The surface this nanobody covers on xyloside xylosyltransferase 1 is a largely hydrophobic patch, where aromatic and aliphatic side chains from helices and loops lie beside a beta strand. All structures here are computed, and each statement about binding is a prediction drawn from a modeled interface, not a measurement.

Target sequence: MQKYFSKLYDYFSHVLFYFSIGLYRVLPGNFHRVILLDVDLKFTDDISKLYDRFKLFTDDNIIGIGREMQPVYRTLFTQYRNDHNGTRVGDPPPHGLPGFNSGVLLLDLDRMRDSKLYNSQLAEESLARLTGEFTFDGYLGDQDFYTLLGMKYPQLFHRLPCGWNRQLCRSKRRTGEEHIFDQYHRCDEEVKIYHGNCHAKFP

Starting nanobody: QLQLVESGGGLVQAGGSLRLSCTASGSTLIMGWFRQGPGKEREFVASIVVDTGETYYVDSVKGRFTISRDNAKNTLYLQMNSLKSEDTAVYYCAALSADGVVLFLHWGKGTRVTVSS

Structure prediction before any mutation:
Amino acid sequence: MQKYFSKLYDYFSHVLFYFSIGLYRVLPGNFHRVILLDVDLKFTDDISKLYDRFKLFTDDNIIGIGREMQPVYRTLFTQYRNDHNGTRVGDPPPHGLPGFNSGVLLLDLDRMRDSKLYNSQLAEESLARLTGEFTFDGYLGDQDFYTLLGMKYPQLFHRLPCGWNRQLCRSKRRTGEEHIFDQYHRCDEEVKIYHGNCHAKFP
Amino acid sequence: QLQLVESGGGLVQAGGSLRLSCTASGSTLIMGWFRQGPGKEREFVASIVVDTGETYYVDSVKGRFTISRDNAKNTLYLQMNSLKSEDTAVYYCAALSADGVVLFLHWGKGTRVTVSS
């Protein structure tokens, strides 16, 4: 436990903390609300429409994020899902909790600075409890942290429609499980941002 | 597209010093150094907020490493003193660029630092 906990905290605090999860701590106070994007995106609509979605945040929302569009978290939560029959964790949309993808992030930095709940979840002990609660083993990227946090505290997250982060990667599409993959990967909305993750080609 | 070019890596004896450089091809909001040691994950080393000069360091390098920036050359530096074998790593320059309220994270190709005992 202590070795795992130390390794998890080191990773969390190093690579992604200052450039995503903890960005609000290193940006000047005159940055209030920002959009953080991966570099492998193709826009088909005006970014100002994405920015306007901050107006749709509920009082508890601090971060806007889209769902993961591959069955990544179906697999990563296997132990939790085996132990909790009927859980929504790792299940596909619309009824399940498929996890998040961090390729497009709306960060309300003011609310992140002020959120006692969010800030309490960055403590080492809180990370250990969160990963332990969901039987999550391995390294935490920013989207893994957001996914775990969203399983326990969904009120913090404004969910972006799939058209604002249409992920094109199909690397988790397995022979014989295509129908499962399609439940995660389907996006029936107008696409405004294509996300060329895993070197996927843009349409 | 923002380009980041690191230099200054090399072989150095424990207790020695080395200075890394990273030149950015355009405007940046925050620049920083990360490193990845053998068999380890990439970790944060230091950052600087371009407009204010405010700096932050991981605890393991405080008092030994100094991050700085030459605004005229758009160049980030990492002065590494009192080097230890555990500082052996590939060092990566990183930057956040801004286009209004939209931020992009960029990485350099890395420069290797080897600290021998």

Each candidate is made from the best design so far and compared with it. Mutated residues are the binder's, and the residues they touch are the target's. Numbering runs sequentially along each chain, not by an antibody scheme.

What happens with leucine in place of Ala95, which has no steady contact with the target?

Result: Predicted binding hardly changes, so the starting design stays. Leu95 also lacks a steady contact, which may explain why its extra bulk adds nothing.

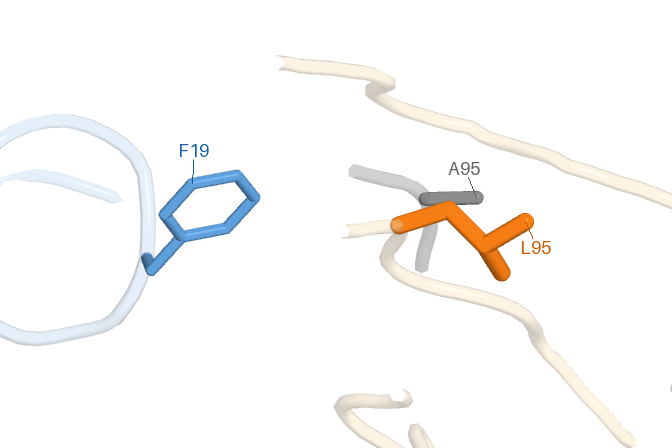
Leucine (orange, new) in place of Ala95 (gray, old), with target Phe19 in blue. Only one of the repeated predictions is pictured each time, with dashes for its possible hydrogen bonds; a bond that most other predictions lack is treated as absent in the text.

What about lysine in place of Ile30, aspartate in place of Tyr56, serine in place of Ala95 and methionine in place of Leu103? Ile30 touches target Val26 and Leu27, while Leu103 rests on Val34 and forms backbone hydrogen bonds with Ile35 and Leu37. The other two lack steady contacts.

Result: The set is predicted to weaken binding and is dropped. Met103 keeps the backbone bonds and reaches more residues, while Lys30 and Asp56 gain hydrogen bonds. However, binder Leu29 loses target Leu27 and Phe31, and the lost hydrophobic packing may outweigh the gains.

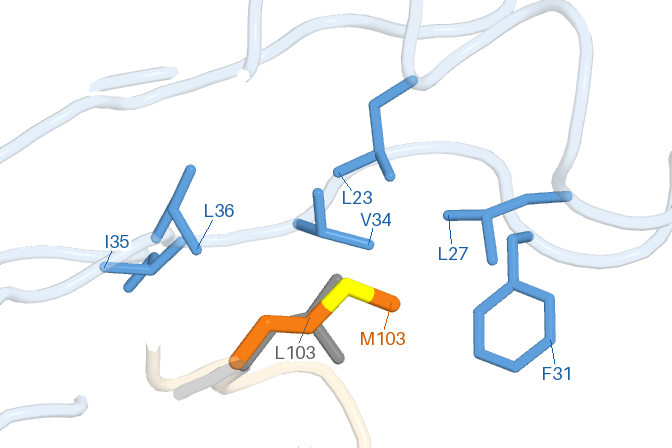
Methionine in place of Leu103, with target Leu27, Phe31, Val34 and Leu36.

How does tyrosine fare in place of Leu29, which lies against target Leu27 and Phe31?

Result: Modeled binding is about the same, and leucine stays. Tyr29 meets the same two residues, suggesting that either side chain can cover them.

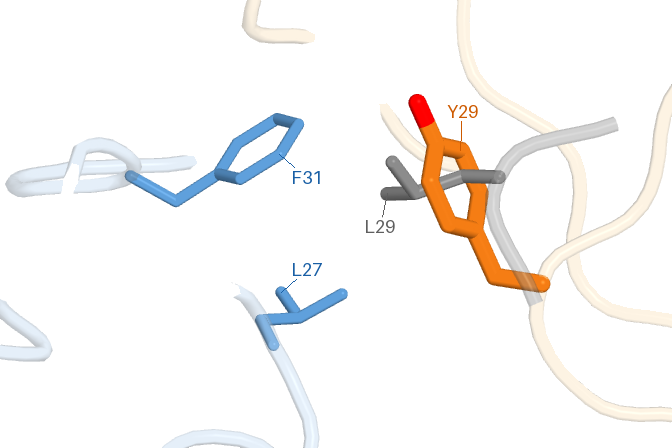
Tyrosine in place of Leu29, with target Leu27 and Phe31.

What follows from arginine in place of Phe104, which touches target Leu37?

Result: This mutation is predicted to strengthen binding and is carried forward. Arg104 still touches Leu37, so the contacts do not explain the gain. A partly exposed site might prefer a polar tip to an aromatic ring.

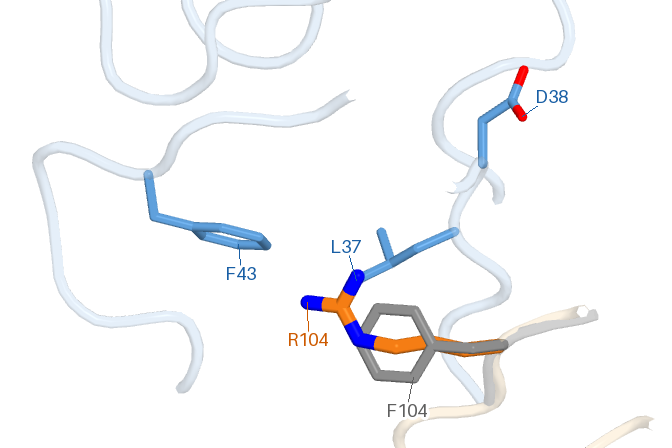
Arginine in place of Phe104, with target Leu37, Asp38 and Phe43.

What if a candidate has arginine in place of Ser47, glutamate in place of Leu103 and phenylalanine in place of Leu105? Ser47 and Leu105 touch target Tyr18, and the Leu103 side chain meets Val34 and Leu36.

Result: Predicted binding weakens sharply, and the nanobody cannot be placed reliably. Putting a charge among hydrophobic groups at 103 is a plausible cause, though no mutation is isolated.

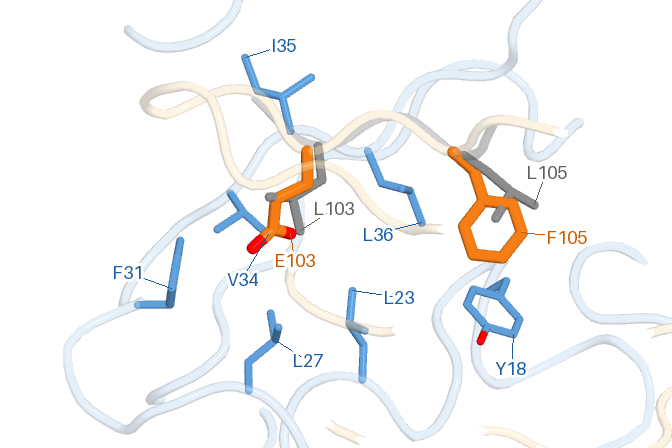
Glutamate in place of Leu103 and phenylalanine in place of Leu105, laid onto the earlier pose, with target Tyr18, Val34 and Leu36.

Does arginine in place of Glu54, which has no steady target partner, make a difference?

Result: Predicted binding stays level, and glutamate remains. Arg54 finds no partner either, so the charge probably matters little in this pose.

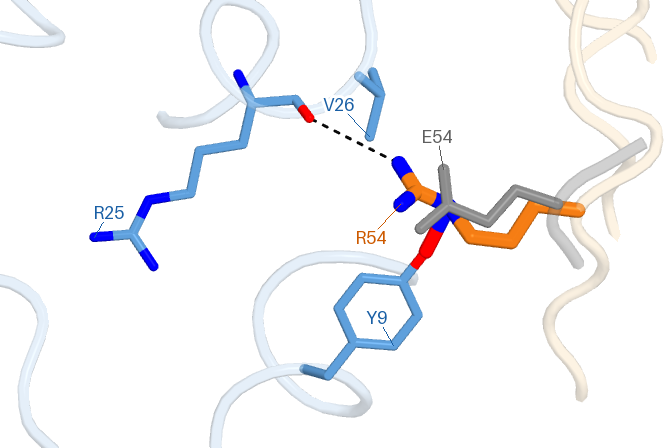
Arginine in place of Glu54, with target Tyr9, Arg25 and Val26.

What comes of isoleucine in place of Val102, leucine in place of Arg104 and aspartate in place of Leu105? Val102 touches target Leu37 and Ile47, Arg104 touches Leu37, and Leu105 touches Tyr18.

Result: The combination is predicted to weaken binding greatly, leaving no dependable pose. Asp105 is a suspect, since burying a carboxylate against a nonpolar surface is costly.

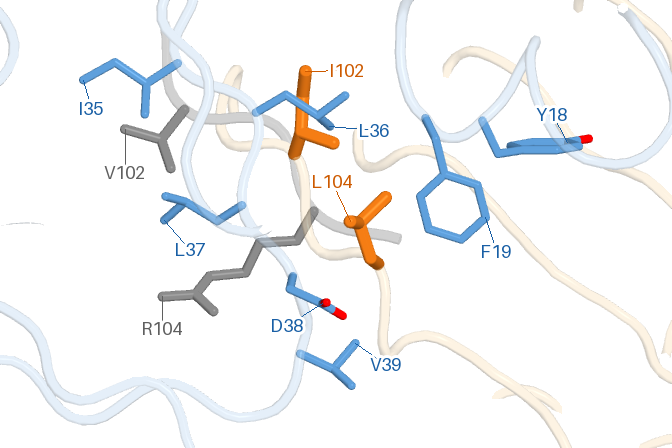
Leucine in place of Arg104 and isoleucine in place of Val102, laid onto the earlier pose, with target Ile35 and Leu37.

How about arginine in place of Ile30, lysine in place of Val49 and isoleucine in place of Leu105? Ile30 meets target Tyr18 and Val26, Val49 grazes Val26, and Leu105 meets Tyr18.

Result: Weaker binding is predicted, and nothing is kept. Arg30 and Lys49 retain the old contacts, while Ile105 moves to target Phe19 and Leu36. Two positive charges may sit poorly beside nonpolar Val26.

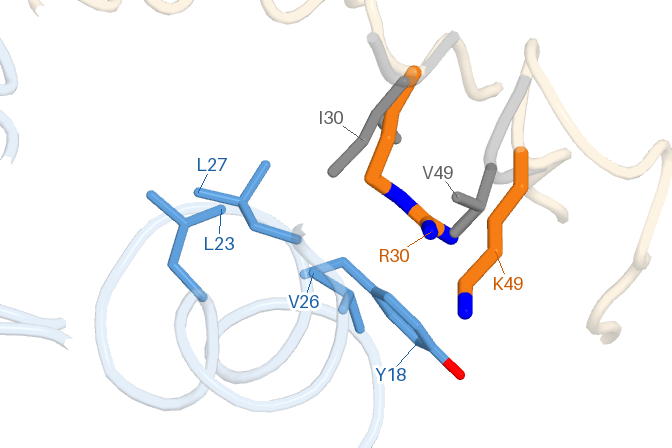
Arginine in place of Ile30 and lysine in place of Val49, with target Tyr18 and Val26.

What happens with leucine in place of both Tyr56 and Val101, and tryptophan in place of both Leu96 and Leu103? Tyr56 touches target Phe17 and Val26, and Leu96 touches Leu23. Val101 and Leu103 pair with the target strand, their side chains meeting Tyr51 and the Val34–Leu36 surface respectively.

Result: Modeled binding is far weaker, with no trustworthy placement. Two bulky indole rings may overcrowd the interface.

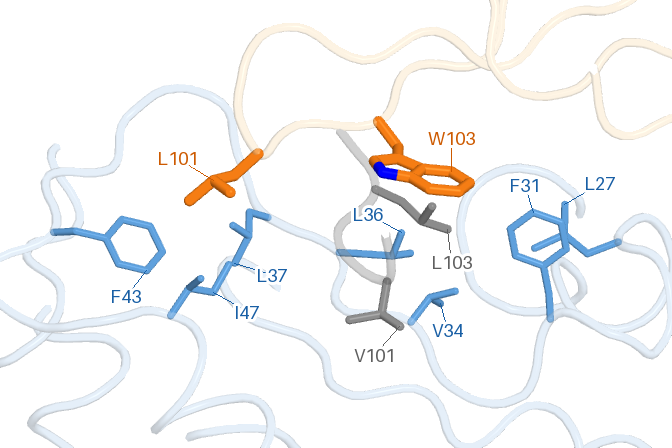
Tryptophan in place of Leu103 and leucine in place of Val101, with target Val34, Leu36 and Ile47.

What about serine in place of both Asp51 and Ala98, proline in place of Val101 and phenylalanine in place of Arg104? In that order, the old side chains brush target Pro28 and touch Phe31, Tyr51 and Leu37.

Result: Together they are predicted to weaken binding. Neither serine holds a contact, although Pro101 keeps target Tyr51 and a backbone bond to Ile35. The lost packing and the return of Phe104 may both contribute.

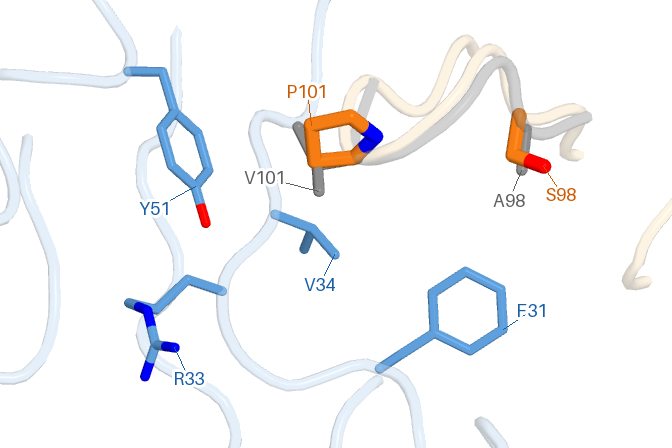
Proline in place of Val101 and serine in place of Ala98, with target Phe31 and Tyr51.

How does a candidate fare with threonine in place of Ser47, alanine in place of Val102, phenylalanine in place of Leu105 and tyrosine in place of His106? Ser47 and Leu105 touch target Tyr18, Val102 touches Leu37 and Ile47, and His106 has no steady partner.

Result: Predicted binding strengthens, and all four are carried forward. Thr47 and Phe105 keep target Tyr18, Phe105 adds Leu36, and Tyr106 reaches Val39, while Ala102 only skims the surface. Broader aromatic packing could explain the gain, but no single mutation can be credited.

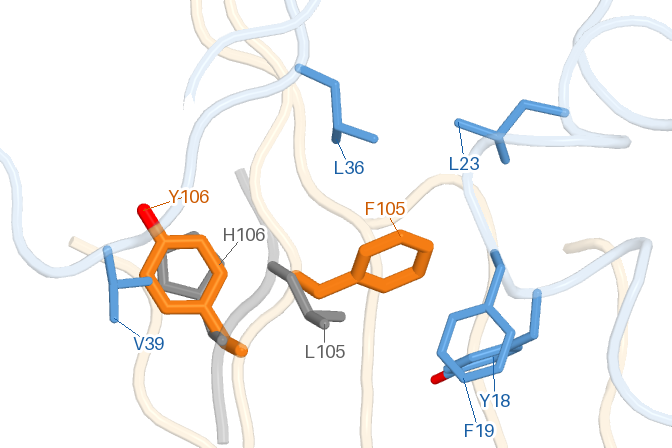
Phenylalanine in place of Leu105 and tyrosine in place of His106, with target Tyr18, Leu36 and Val39.

What does tyrosine do in place of Leu103, which lies on target Val34 and Leu36 and bonds to the strand's backbone?

Result: This one mutation is predicted to weaken binding severely, and no reliable pose remains. The rigid, polar-tipped ring probably cannot fit where leucine or flexible methionine can.

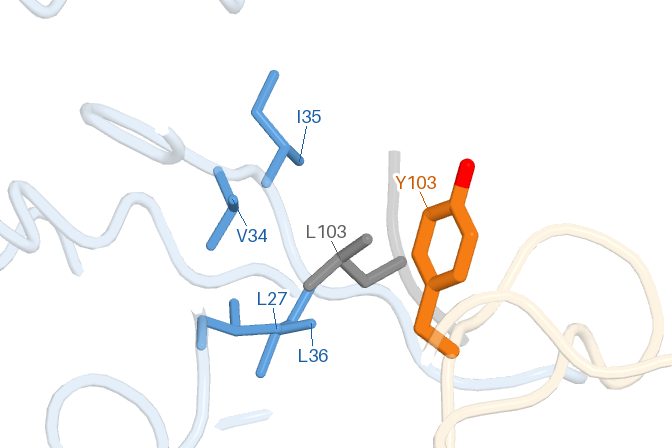
Tyrosine in place of Leu103, with target Leu27, Val34, Ile35 and Leu36.

What follows from tyrosine in place of Thr47, tryptophan in place of Arg104 and aspartate in place of both Leu103 and Phe105? Between them, the old side chains cover target Tyr18, Val34, Leu36, Leu37 and Val39.

Result: Much weaker binding is predicted, without a credible pose. Two carboxylates facing hydrophobic surface are a likely burden, though the added rings may also interfere.

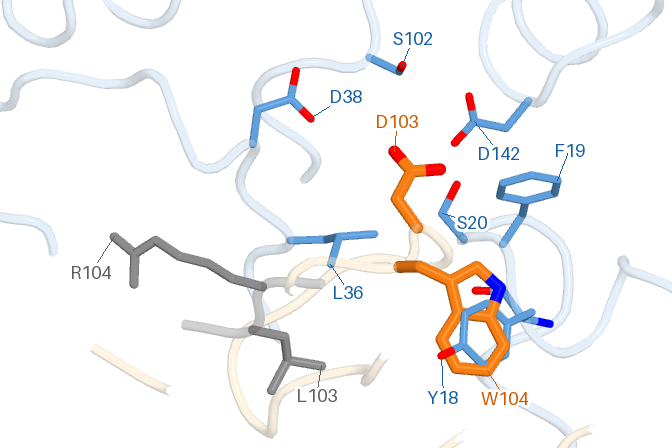
Aspartate in place of Leu103 and tryptophan in place of Arg104, laid onto the earlier pose, with target Tyr18, Phe19 and Leu36.

What about tryptophan in place of Asp51, valine in place of Ala94 and leucine in place of Val101? These touch target Pro28, Tyr18 and Tyr51 respectively, and Val101 also bonds to the Ile35 backbone.

Result: The trio is predicted to weaken binding. Trp51 spreads over target Val26, Leu27 and Pro28, but Leu101 moves to Ile47 and Ser48 and loses its backbone bond, while binder Leu103 loses Leu36. Disturbing the strand pairing may cost more than the new packing returns.

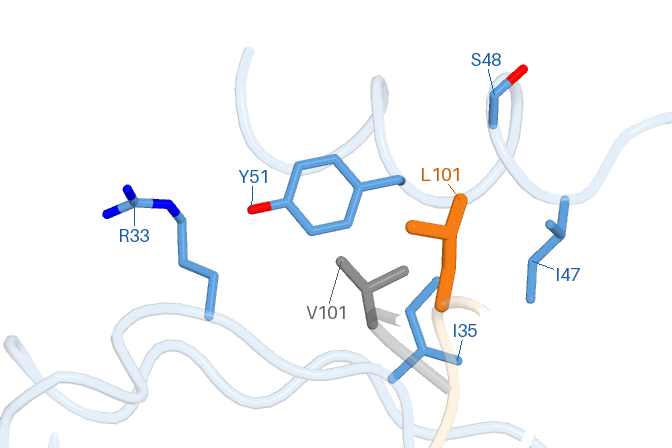
Leucine in place of Val101, with target Ile35, Ile47, Ser48 and Tyr51.

What comes of leucine in place of Asp51, glycine in place of Val101, isoleucine in place of Ala102 and aspartate in place of Phe105? Asp51 meets target Pro28, Val101 pairs with Ile35, Ala102 grazes the strand, and Phe105 covers Tyr18 and Leu36.

Result: Predicted binding falls steeply, and the placement becomes uncertain. Glycine may loosen the paired strand, while aspartate would remove a hydrophobic contact.

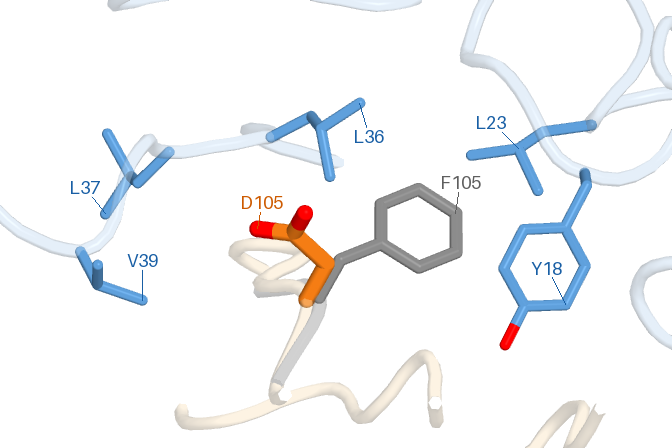
Aspartate in place of Phe105, laid onto the earlier pose, with target Tyr18, Leu23 and Leu36.

How about proline in place of Val101, valine in place of Ala102, phenylalanine in place of Arg104 and leucine in place of Phe105? The old residues follow the target strand, with Arg104 on Leu37 and Val39, and Phe105 on Tyr18 and Leu36.

Result: These mutations are predicted to weaken binding. Val102 packs more closely, but Phe104 misses target Val39 and Leu105 touches only Phe19. Three of the four reverse mutations from earlier gains, which may account for the decline.

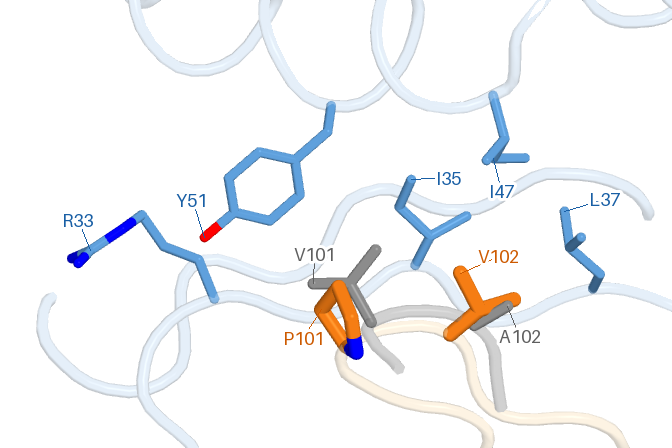
Proline in place of Val101 and valine in place of Ala102, with target Ile35, Leu37 and Tyr51.

What happens with serine in place of Gly32, valine in place of Thr47 and asparagine in place of Arg104? Gly32 grazes target Tyr18, Thr47 rests on it, and Arg104 touches Leu37 and Val39.

Result: The set is predicted to strengthen binding and is kept. The pose shifts, bringing binder Ser32, Phe34 and Phe44 against target Phe19. Val47 stays on Tyr18, and Asn104 hydrogen-bonds to the Leu37 backbone. Both the new bond and the aromatic cluster may help.

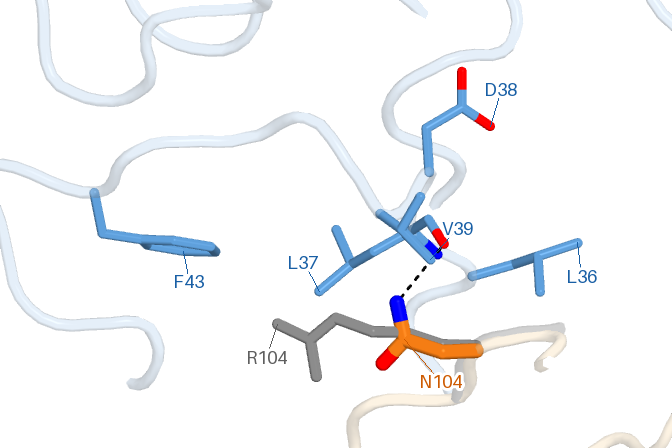
Asparagine in place of Arg104, with target Leu37, Asp38 and Val39.

What about tryptophan in place of Leu29, glutamine in place of Tyr56 and tyrosine in place of Val101? Leu29 covers target Leu27 and Phe31, Tyr56 hydrogen-bonds to His14 and touches Tyr18, and Val101 meets Ile35 and Tyr51.

Result: Binding is predicted to weaken drastically, with no convincing pose. A large ring at 101 may disrupt the strand pairing, though the other mutations could share the blame.

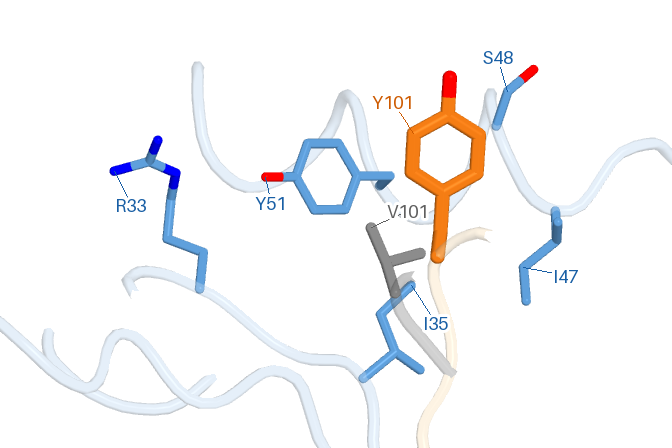
Tyrosine in place of Val101, with target Ile35, Ile47 and Tyr51.

The best design overall differs from the start by Ser32, Val47, Ala102, Asn104, Phe105 and Tyr106. It is predicted to bind far more strongly, through a confidently modeled interface.

Final nanobody: QLQLVESGGGLVQAGGSLRLSCTASGSTLIMSWFRQGPGKEREFVAVIVVDTGETYYVDSVKGRFTISRDNAKNTLYLQMNSLKSEDTAVYYCAALSADGVALNFYWGKGTRVTVSS

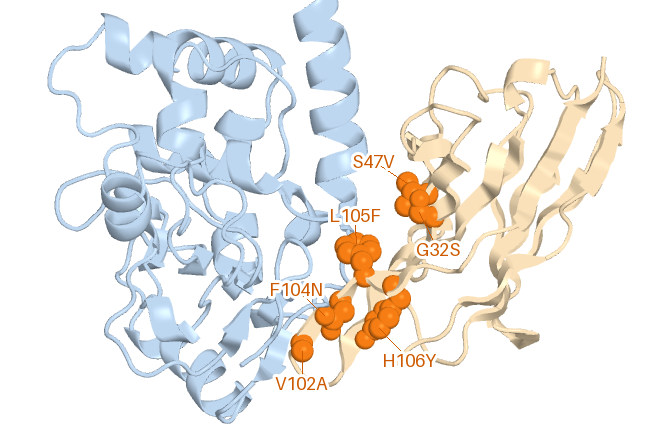
The final complex, with the target pale blue, the binder pale orange and the side chains that differ from the start as orange spheres.

The predictions favor a binder that pairs its backbone at 101 and 103 with target Ile35 and Leu37, using compact valine at 101 and aliphatic leucine at 103. They prefer a polar residue at 104, and the best design sets Phe105, Phe34 and Phe44 against target Phe19. Around this core, binder Val47, Val49, Glu54 and Tyr56 meet target Tyr18, and leucine or tyrosine at 29 covers target Leu27 and Phe31.

The clearest thing to avoid is tyrosine at binder position 103. On the less direct evidence of combined mutations, the predictions also disfavor tryptophan or an acid at 103, aspartate at 105, a positive charge at 30 and replacing Val101.